# Designing an antibody Fv against 5-hydroxyisourate hydrolase

The target was 5-hydroxyisourate hydrolase: MSLSTHVLDTARGRPAPGLQVTCERRDGDGWQHLTTRETNDDGRIGDLLGREELTAGVHRLTFATGAWAAAHGRETFWPEVTVTFEIAAPDEHHHVPLLLSPFGYSTYRGS

The starting antibody, numbered sequentially along each of VH and VL, was: VH: EVQLVESGAEVKKPGSSVKVSCKASGYTSNEYMMHWVRQAPGQGLEWMGGIIFVLGLPYYAQKFQGRVTITADESTSTAYMELSSLRSEDTAVYYCARAKIDYLTRMGVWGQGTTVTVSS VL: QSALTQPASVSGSLGQSVTISCTGTSSIIDPDTLNSWYQQHPGKAPNLMIYENKRQSGVSNRFSGSKSGNTASLTISGLQAEDEADYYCSSLTYNLEWVFGGGTKLTVL

Modelled complex:
Amino acid sequence: MSLSTHVLDTARGRPAPGLQVTCERRDGDGWQHLTTRETNDDGRIGDLLGREELTAGVHRLTFATGAWAAAHGRETFWPEVTVTFEIAAPDEHHHVPLLLSPFGYSTYRGS
Amino acid sequence: EVQLVESGAEVKKPGSSVKVSCKASGYTSNEYMMHWVRQAPGQGLEWMGGIIFVLGLPYYAQKFQGRVTITADESTSTAYMELSSLRSEDTAVYYCARAKIDYLTRMGVWGQGTTVTVSS
Amino acid sequence: QSALTQPASVSGSLGQSVTISCTGTSSIIDPDTLNSWYQQHPGKAPNLMIYENKRQSGVSNRFSGSKSGNTASLTISGLQAEDEADYYCSSLTYNLEWVFGGGTKLTVL
């Protein structure tokens, strides 16, 4: 079981490769950094947290959308996108993708 | 294996509306875009719009903005396309086609097509 | 009038190769834009052949796609009688809007 993500550049209809994603877990009043990875050529990070790293609690993913857009000559309203969610059952797979366009985004719990 | 089954042929009068359904059967996720593409007799393919199924977010070709409404019912794996203010030039076969979100340009599964005839 | 321009027809003899072009403005086809190609036999739904320079599963390696500047191309080598069909290019434009070319009728001589 793992935490995974997928970033899609919906303005151009393709994955967003080379996009940094930082995962943090809430720790009291602050946030503990767990990992920072980049999306692969398919726009994915399949094991952002592996089975041994998955724990219950409030987590957030921060997508470095501004840096990615600059590197790819894209326009963006989003210097970064942060998605906060709760892992209640760490023995389940959690997929938190980002559908990204210059002036909008969507996310959902996928599979 | 995914299959798309569309509703049956329709004969309509000018000025009326038509609503075509497209049901996905077989094992499917909801992480895809359902496209609507029409083809008038003897003519080419024309994209009308689509909907990202998991989010219920529709997108429309500029030509059809204001006349077409695309919706999805996730509980039945069914997408709908409604075209209003029908004219004789709307006579066409209406296809649905599915593309996974990962490869939005990959319309790899097509419905059989629904013939809509607009005549007085 | 389609924003993607294809020749109305092309022809080739059995065993030869043909190339079908699809040209748009830079906002529709450029080096970063992904396109797809569809084959349609009479009375049938379109069938995906090429997407993003990849062949769809089950499509013969006689079919290949390429792109140069504002032109995408479909090349069919070793022409067979069954290749006689209509061929459409498609491309994503801005804001999740797709466009199809006007179609090309391929005749196998």
């Amino acid at each position: 079981m793992s935490l995974s993500t997928h970033v899609l550049d919906t303005a151009r209809g393709r994955p967003a490769p080379g996009l940094q994603v930082t995962c943090e877990r809430r720790d009291g009043d602050g946030w503990q950094h767990l990992t920072t990875r980049e999306t692969n050529d398919d726009g994915r990070i399949g094991d952002l947290l592996g089975r041994e790293e998955l724990t219950a609690g409030v987590h957030r993913l921060t997508f470095a959308t501004g840096a990615w857009a600059a590197a790819h000559g894209r326009e963006t309203f989003w210097p970064e996108v942060t998605v906060t969610f709760e892992i209640a059952a760490p023995d389940e797979h959690h997929h938190v993708p980002l559908l990204l366009s210059p002036f909008g985004y969507s996310t959902y719990r996928g599979s | 294996e995914v299959q798309l089954v569309e509703s049956g042929a329709e004969v309509k009068k000018p000025g009326s509306s038509v609503k075509v359904s497209c049901k996905a059967s077989g094992y499917t996720s909801n992480e895809y875009m359902m496209h609507w593409v029409r083809q008038a007799p003897g003519q080419g393919l024309e994209w009308m719009g689509g909907i990202i199924f998991v989010l219920g977010l529709p997108y429309y070709a500029q030509k059809f903005q204001g006349r077409v409404t695309i919706t999805a019912d996730e509980s039945t794996s069914t997408a709908y396309m409604e075209l209003s203010s029908l004219r004789s030039e709307d006579t066409a076969v209406y296809y649905c086609a599915r593309a996974k979100i990962d490869y939005l340009t990959r319309m790899g599964v097509w419905g059989q097509g629904t013939t809509v005839t607009v005549s007085s | 009038q389609s924003a993607l321009t294809q020749p109305a027809s092309v022809s080739g003899s059995l065993g030869q190769s043909v190339t079908i072009s699809c040209t748009g403005t830079s906002s529709i086809i450029d080096p970063d834009t992904l396109n797809s190609w569809y084959q349609q036999h009479p009375g049938k739904a379109p069938n995906l052949m090429i997407y993003e320079n990849k062949r769809q599963s089950g499509v013969s390696n006689r079919f290949s796609g390429s792109k140069s500047g504002n032109t995408a191309s479909l090349t069919i080598s070793g022409l067979q009688a069954e290749d006689e069909a209509d061929y459409y290019c498609s491309s994503l434009t801005y804001n999740l809007e797709w466009v199809f070319g006007g179609g090309t009728k391929l005749t196998v001589l």

Every structure and change in binding here was predicted by computation, and none was measured.

## Candidate 1

We began with VH Ile52→Thr and VH Asp102→Asn. The isoleucine grazed target Leu99, while the aspartate lay against target His6 and formed a salt bridge with target Arg44.

The predicted result was a large loss of binding. The candidate could not be placed reliably on the target. Losing the charge opposite Arg44 was a plausible cause, though the two mutations were not tested separately.

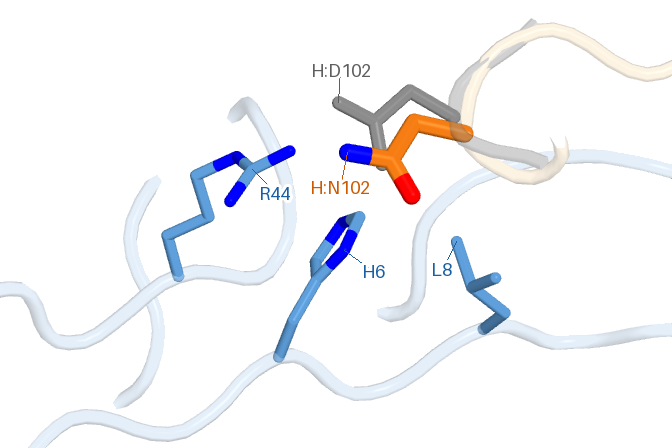
VH Asp102→Asn overlaid on the earlier pose, with the old side chain gray, the new one orange, and target His6, Leu8 and Arg44 blue. These views use one predicted model apiece and draw its polar contacts as dashes; the text counts only contacts that most of the models share.

## Candidate 2

Next came VH Leu55→Val and VL Leu92→Phe. The first leucine rested on target Ser106 and Tyr108, the second on target Arg12.

Modelled binding stayed about level, so the parent sequence, our best design so far, was kept. Valine reached only Tyr108, phenylalanine met target Ala11, and VL Asp30 lost its salt bridge to Arg12. Apparently these shifts cost little or offset one another.

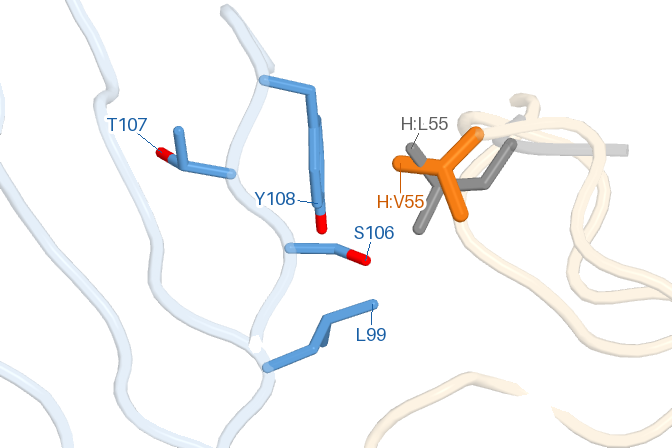
VH Leu55→Val beside target Leu99, Ser106, Thr107 and Tyr108.

## Candidate 3

VL Asp30→Glu and VL Thr33→Trp both fell in CDR-L1, where the aspartate paired with target Arg12 and the threonine just brushed it.

This candidate was expected to bind more weakly than the parent sequence. Glutamate kept the salt bridge and packed against Arg12, while tryptophan only skimmed target Arg14. These contacts did not explain the loss.

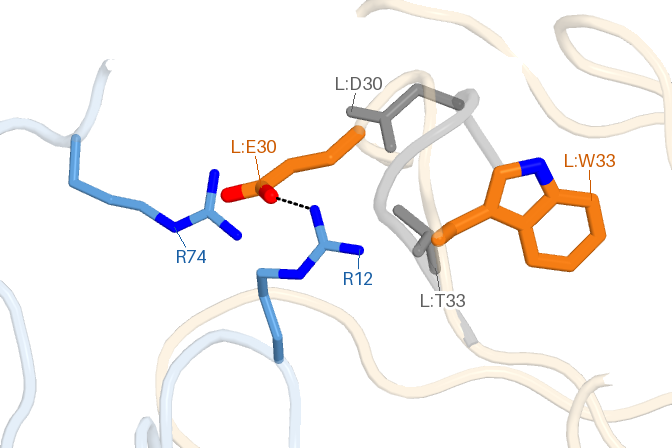
VL Asp30→Glu and Thr33→Trp near target Arg12 and Arg74, with the earlier binder overlaid on the new pose.

## Candidate 4

In CDR-H3 came VH Leu104→Met and VH Thr105→Gly. The leucine sat against target Gly13, which the threonine scarcely reached.

The computed result was an improvement in binding, and both mutations entered the parent sequence. Methionine packed against target Thr10 and Leu99 and made a backbone-to-backbone hydrogen bond with Gly13, although VH Leu55 left target Ser106. An unbranched side chain beside a flexible glycine may have let the loop settle closer.

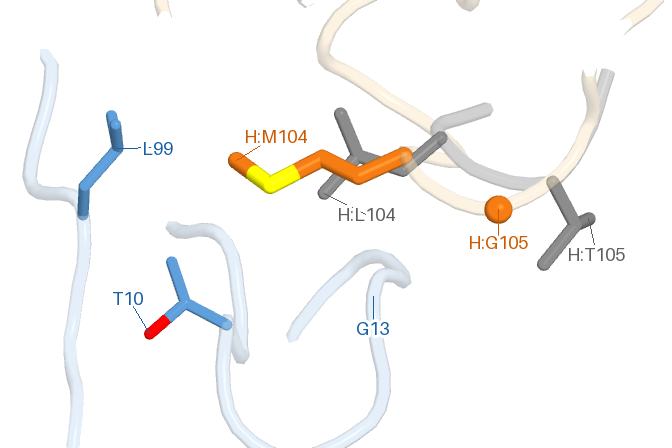
VH Leu104→Met and Thr105→Gly with target Thr10, Gly13 and Leu99.

## Candidate 5

VH Gly105→Thr restored the earlier residue, alongside VL Asp30→Gly. The glycine had lightly touched target Gly13, and the aspartate had packed and paired with target Arg12.

Predicted binding dropped. Neither new residue held a lasting contact, and VL Thr33 also left Arg12. Added packing by VH Leu55 and VL Leu34 apparently could not compensate. The missing salt bridge was a likely cause, but a stiffer CDR-H3 may have contributed.

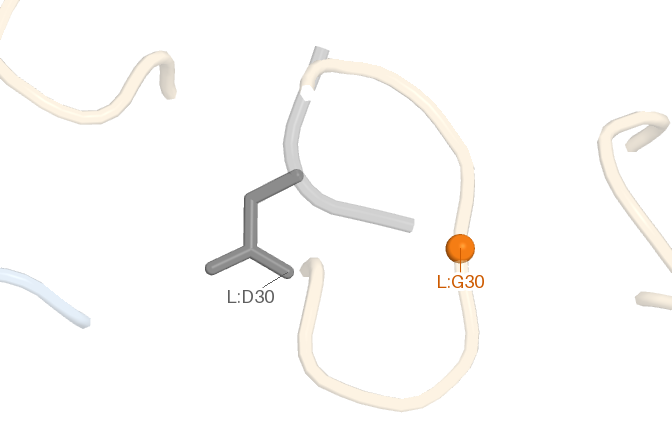
VL Asp30→Gly, with the earlier binder overlaid on the new pose and no target residue near enough to draw.

## Candidate 6

VH Leu55→Gln and VL Thr33→Asp replaced residues lying against target Tyr108 and Arg12, respectively.

The expectation for this pair was weaker binding. Yet glutamine met target Leu99 and hydrogen-bonded to target Ser106, and aspartate bridged to target Arg12 and Arg14. The cost may have come in CDR-H3, where VH Ile101 lost Leu99 and VH Asp102 lost target His6.

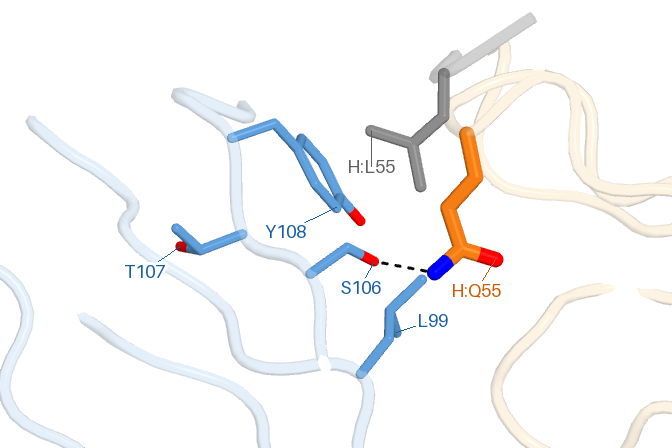
VH Leu55→Gln among target Leu99, Ser106, Thr107 and Tyr108.

## Candidate 7

VH Glu31→His and VL Asp30→Gln exchanged two acids. The glutamate packed against and hydrogen-bonded to target Tyr108, and the aspartate held target Arg12.

The modelled result was a loss of binding. Histidine touched Tyr108 and target Gly110 without the hydrogen bond, while glutamine bonded to the backbone of target Ala11 in place of the salt bridge. VH Met104 and VL Thr33 also lost packing. The new contacts were probably poor substitutes for those of the carboxylates.

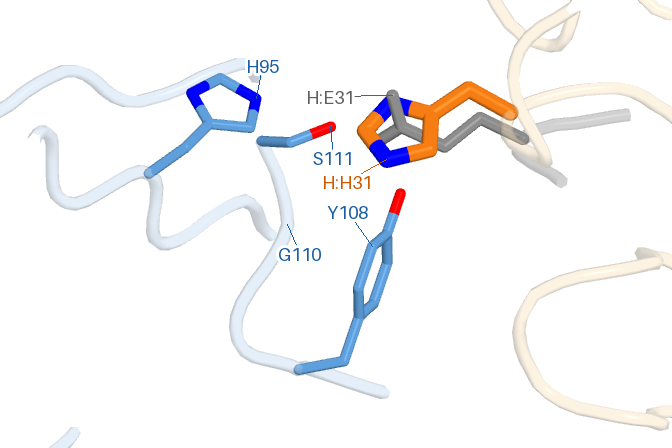
VH Glu31→His near target His95, Tyr108, Gly110 and Ser111.

## Candidate 8

Here we had VH Leu57→Pro and VH Tyr103→Lys. The leucine grazed target Ser106, and the tyrosine lay across target Arg14 and Pro15.

Computed binding fell sharply, and no dependable pose emerged. Lysine would have put a positive charge beside Arg14 in place of an aromatic ring, and proline may have distorted CDR-H2.

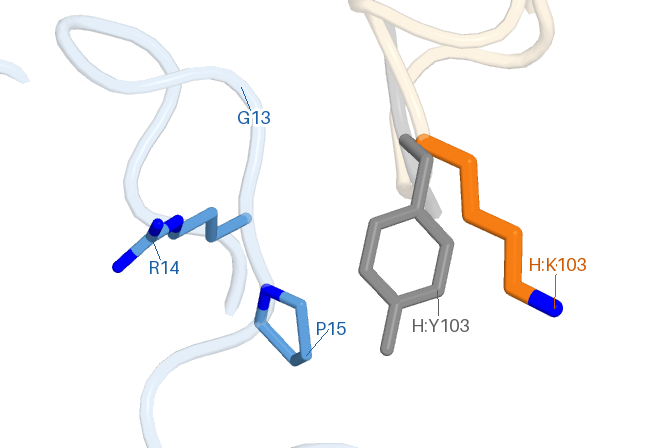
VH Tyr103→Lys with target Gly13, Arg14 and Pro15.

## Candidate 9

VL Thr33→Tyr came with the framework mutation VL Tyr51→Glu. Thr33 leaned on target Arg12, while Tyr51 hardly reached target Gly13.

The candidate was expected to hold the target more weakly. The new tyrosine hydrogen-bonded to Arg12 and packed against it and target Arg14, which the glutamate only brushed. Contacts were gained, so they offered no clear reason for the decline.

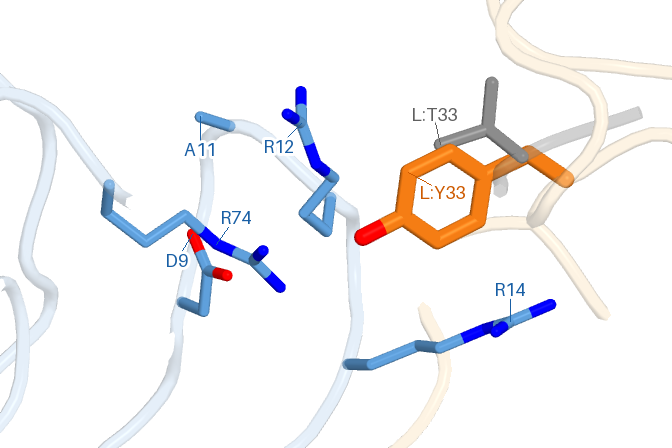
VL Thr33→Tyr amid target Asp9, Ala11, Arg12, Arg14 and Arg74.

## Candidate 10

VH Phe53→Val and VL Thr33→Gly both shrank side chains. The phenylalanine had no consistent target partner, and the threonine touched target Arg12.

The predicted result was essentially no change in binding, and neither mutation was kept. Valine stayed clear of the target, glycine skimmed target Arg14, and VH Leu55 regained target Ser106. The threonine's packing seemed dispensable.

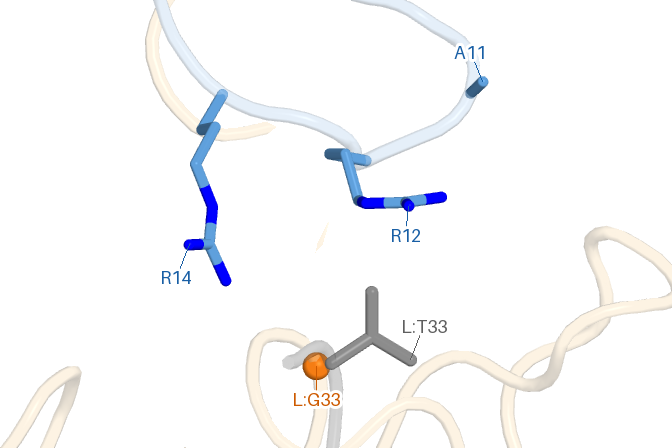
VL Thr33→Gly near target Ala11, Arg12 and Arg14.

## Candidate 11

Then came VH Val54→Trp and VL Tyr51→Ile. The valine nestled against target Tyr108, and the tyrosine grazed target Gly13.

Modelled binding dropped steeply, leaving the pose uncertain. Tryptophan may have been too bulky beside Tyr108. But both candidates that replaced VL Tyr51 fared poorly, so that ring might have supported the surrounding loops.

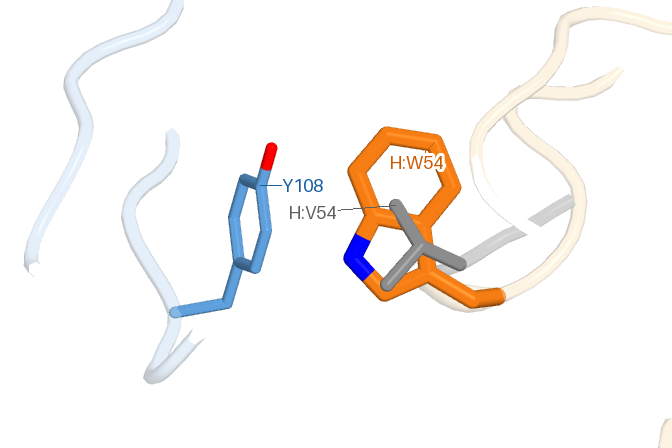
VH Val54→Trp beside target Tyr108.

## Candidate 12

VH Leu57→Tyr and VL Asp32→Glu altered a marginal contact with target Ser106 and a packing contact with target Arg12, respectively.

This candidate was expected to bind about as tightly as the parent sequence, which stayed in place. Tyrosine found no stable partner, while glutamate formed salt bridges with Arg12 and target Arg74. Such pairs may only have repaid the cost of shedding water.

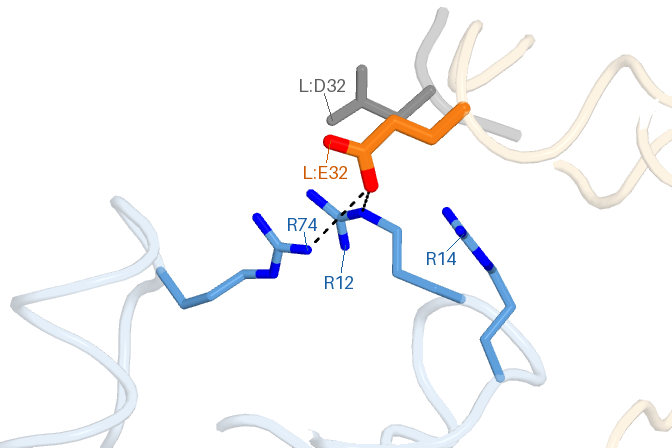
VL Asp32→Glu with target Arg12, Arg14 and Arg74.

## Candidate 13

VH Glu31→Val was paired with VL Glu52→Asp. Glu31 hydrogen-bonded to target Tyr108, and Glu52, in CDR-L2, formed a salt bridge with target Arg14.

The computed result was a large loss of binding. Valine packed against Tyr108 but could not hydrogen-bond, while aspartate kept its bridge. VL Asp32 and Leu34 gained contacts, but VH Ile101 left target Leu99 and VL Thr33 left target Arg12. As in candidate 7, the missing bond to Tyr108 was a suspect.

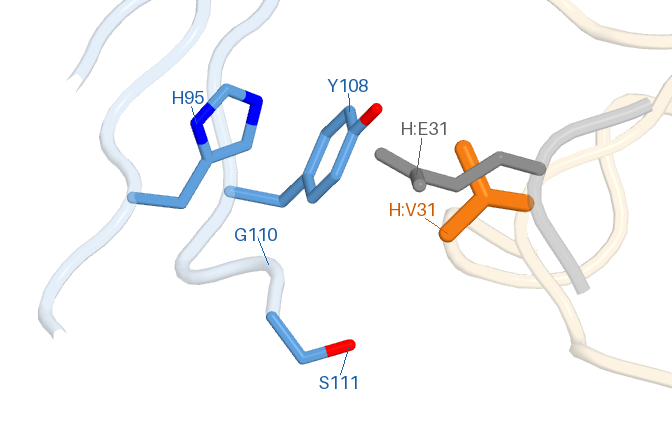
VH Glu31→Val near target His95, Tyr108, Gly110 and Ser111.

## Candidate 14

VH Leu55→Val returned, now with VL Leu96→Arg in CDR-L3. These leucines rested on target Tyr108 and Ala11, respectively.

Predicted binding rose, and both mutations joined the parent sequence. Valine touched target Leu99 as well as Tyr108, and arginine kept Ala11 while hydrogen-bonding to target Ser101, although VH Asp102 slipped off target His6. Since the valine had appeared in the neutral candidate 2, arginine's long reach was a tempting explanation, but the backgrounds differed.

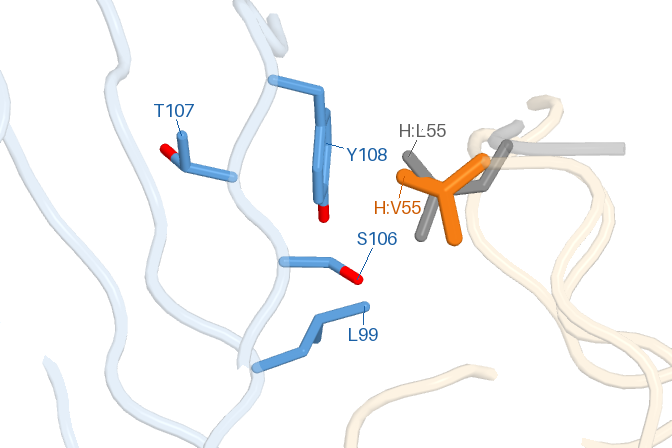
VH Leu55→Val with target Leu99, Ser106, Thr107 and Tyr108.

## Candidate 15

VH Tyr103→Arg came with VL Asn35→Glu. The tyrosine covered target Arg14 and Pro15, while the asparagine had no regular contact.

Binding was expected to be about as tight as before, and the parent sequence stood. Arginine kept only Pro15, and glutamate bridged to Arg14. That gain may have balanced the losses, which included the salt bridge from VH Asp102 to target Arg44.

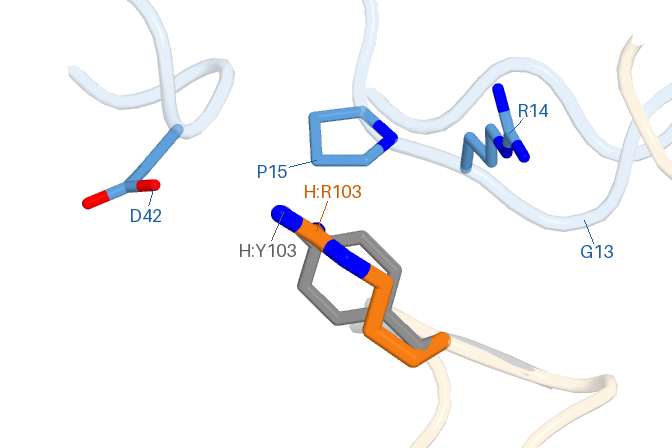
VH Tyr103→Arg near target Gly13, Arg14, Pro15 and Asp42.

## Candidate 16

Next were VH Gly105→Ala and VL Glu52→Gln. The glycine brushed target Gly13, and the glutamate paired with target Arg14.

The modelled result was a large loss of binding. Alanine touched Gly13 just as lightly, but neutral glutamine gave up the salt bridge. That charge was the likelier cause, though candidate 5 had also declined when this glycine was replaced.

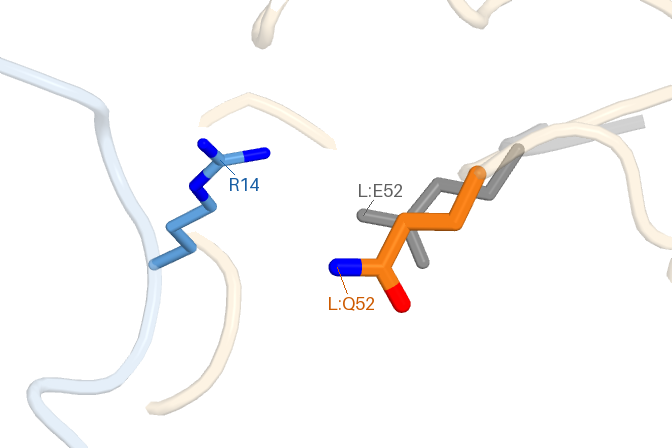
VL Glu52→Gln beside target Arg14.

## Candidate 17

VH Phe53→Val reappeared, with VH Arg106→Lys. Neither original residue had a persistent contact with the target.

Computed binding rose, and both mutations were kept. The new side chains also stayed off the target, but VH Asp102 regained target His6. An indirect effect on loop shape was possible, although the contacts could not say which mutation mattered.

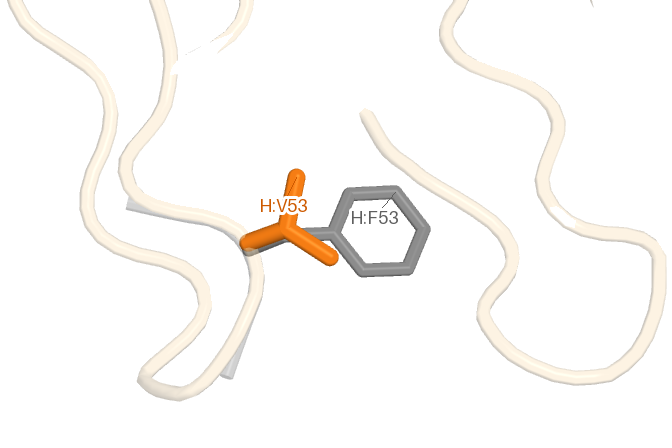
VH Phe53→Val, with no target residue close enough to show.

## What the predictions favored

Candidate 17 was the best design, predicted to bind far better than the start. It carried VH Phe53→Val, Leu55→Val, Leu104→Met, Thr105→Gly and Arg106→Lys, plus VL Leu96→Arg.

Its sequence was: VH: EVQLVESGAEVKKPGSSVKVSCKASGYTSNEYMMHWVRQAPGQGLEWMGGIIVVVGLPYYAQKFQGRVTITADESTSTAYMELSSLRSEDTAVYYCARAKIDYMGKMGVWGQGTTVTVSS VL: QSALTQPASVSGSLGQSVTISCTGTSSIIDPDTLNSWYQQHPGKAPNLMIYENKRQSGVSNRFSGSKSGNTASLTISGLQAEDEADYYCSSLTYNREWVFGGGTKLTVL

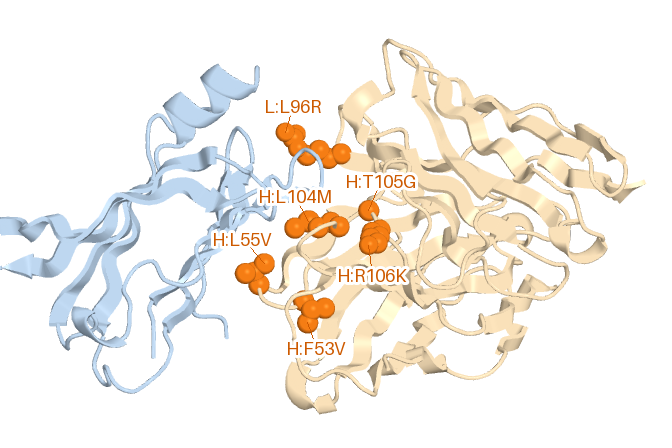
The final complex, with the target pale blue, the binder pale orange and side chains changed from the start as orange spheres.

So what did this target want? Mutations always came in pairs, so each lesson was an inference. The predictions favored acids facing its arginines: VL Asp30 and Asp32 at target Arg12, VL Glu52 at target Arg14, and VH Asp102 at target Arg44. Around target Tyr108, they favored a hydrogen-bonding VH Glu31 and compact hydrophobic residues at VH 54 and 55.

In CDR-H3, the favored design set VH Ile101 against target Leu8 and Leu99, VH Tyr103 over target Arg14 and Pro15, and a flexible VH Met104, followed by glycine, against target Thr10 and Gly13. The long VL Arg96 ended up against target Ala11 and Pro102.

The predictions argued against neutralizing VH Glu31, VH Asp102, VL Asp30 or VL Glu52. More tentatively, they disfavored bulk at VH 54 or VL 33, proline at VH 57, and replacing VL Tyr51. Extra salt bridges alone were no guarantee of tighter predicted binding.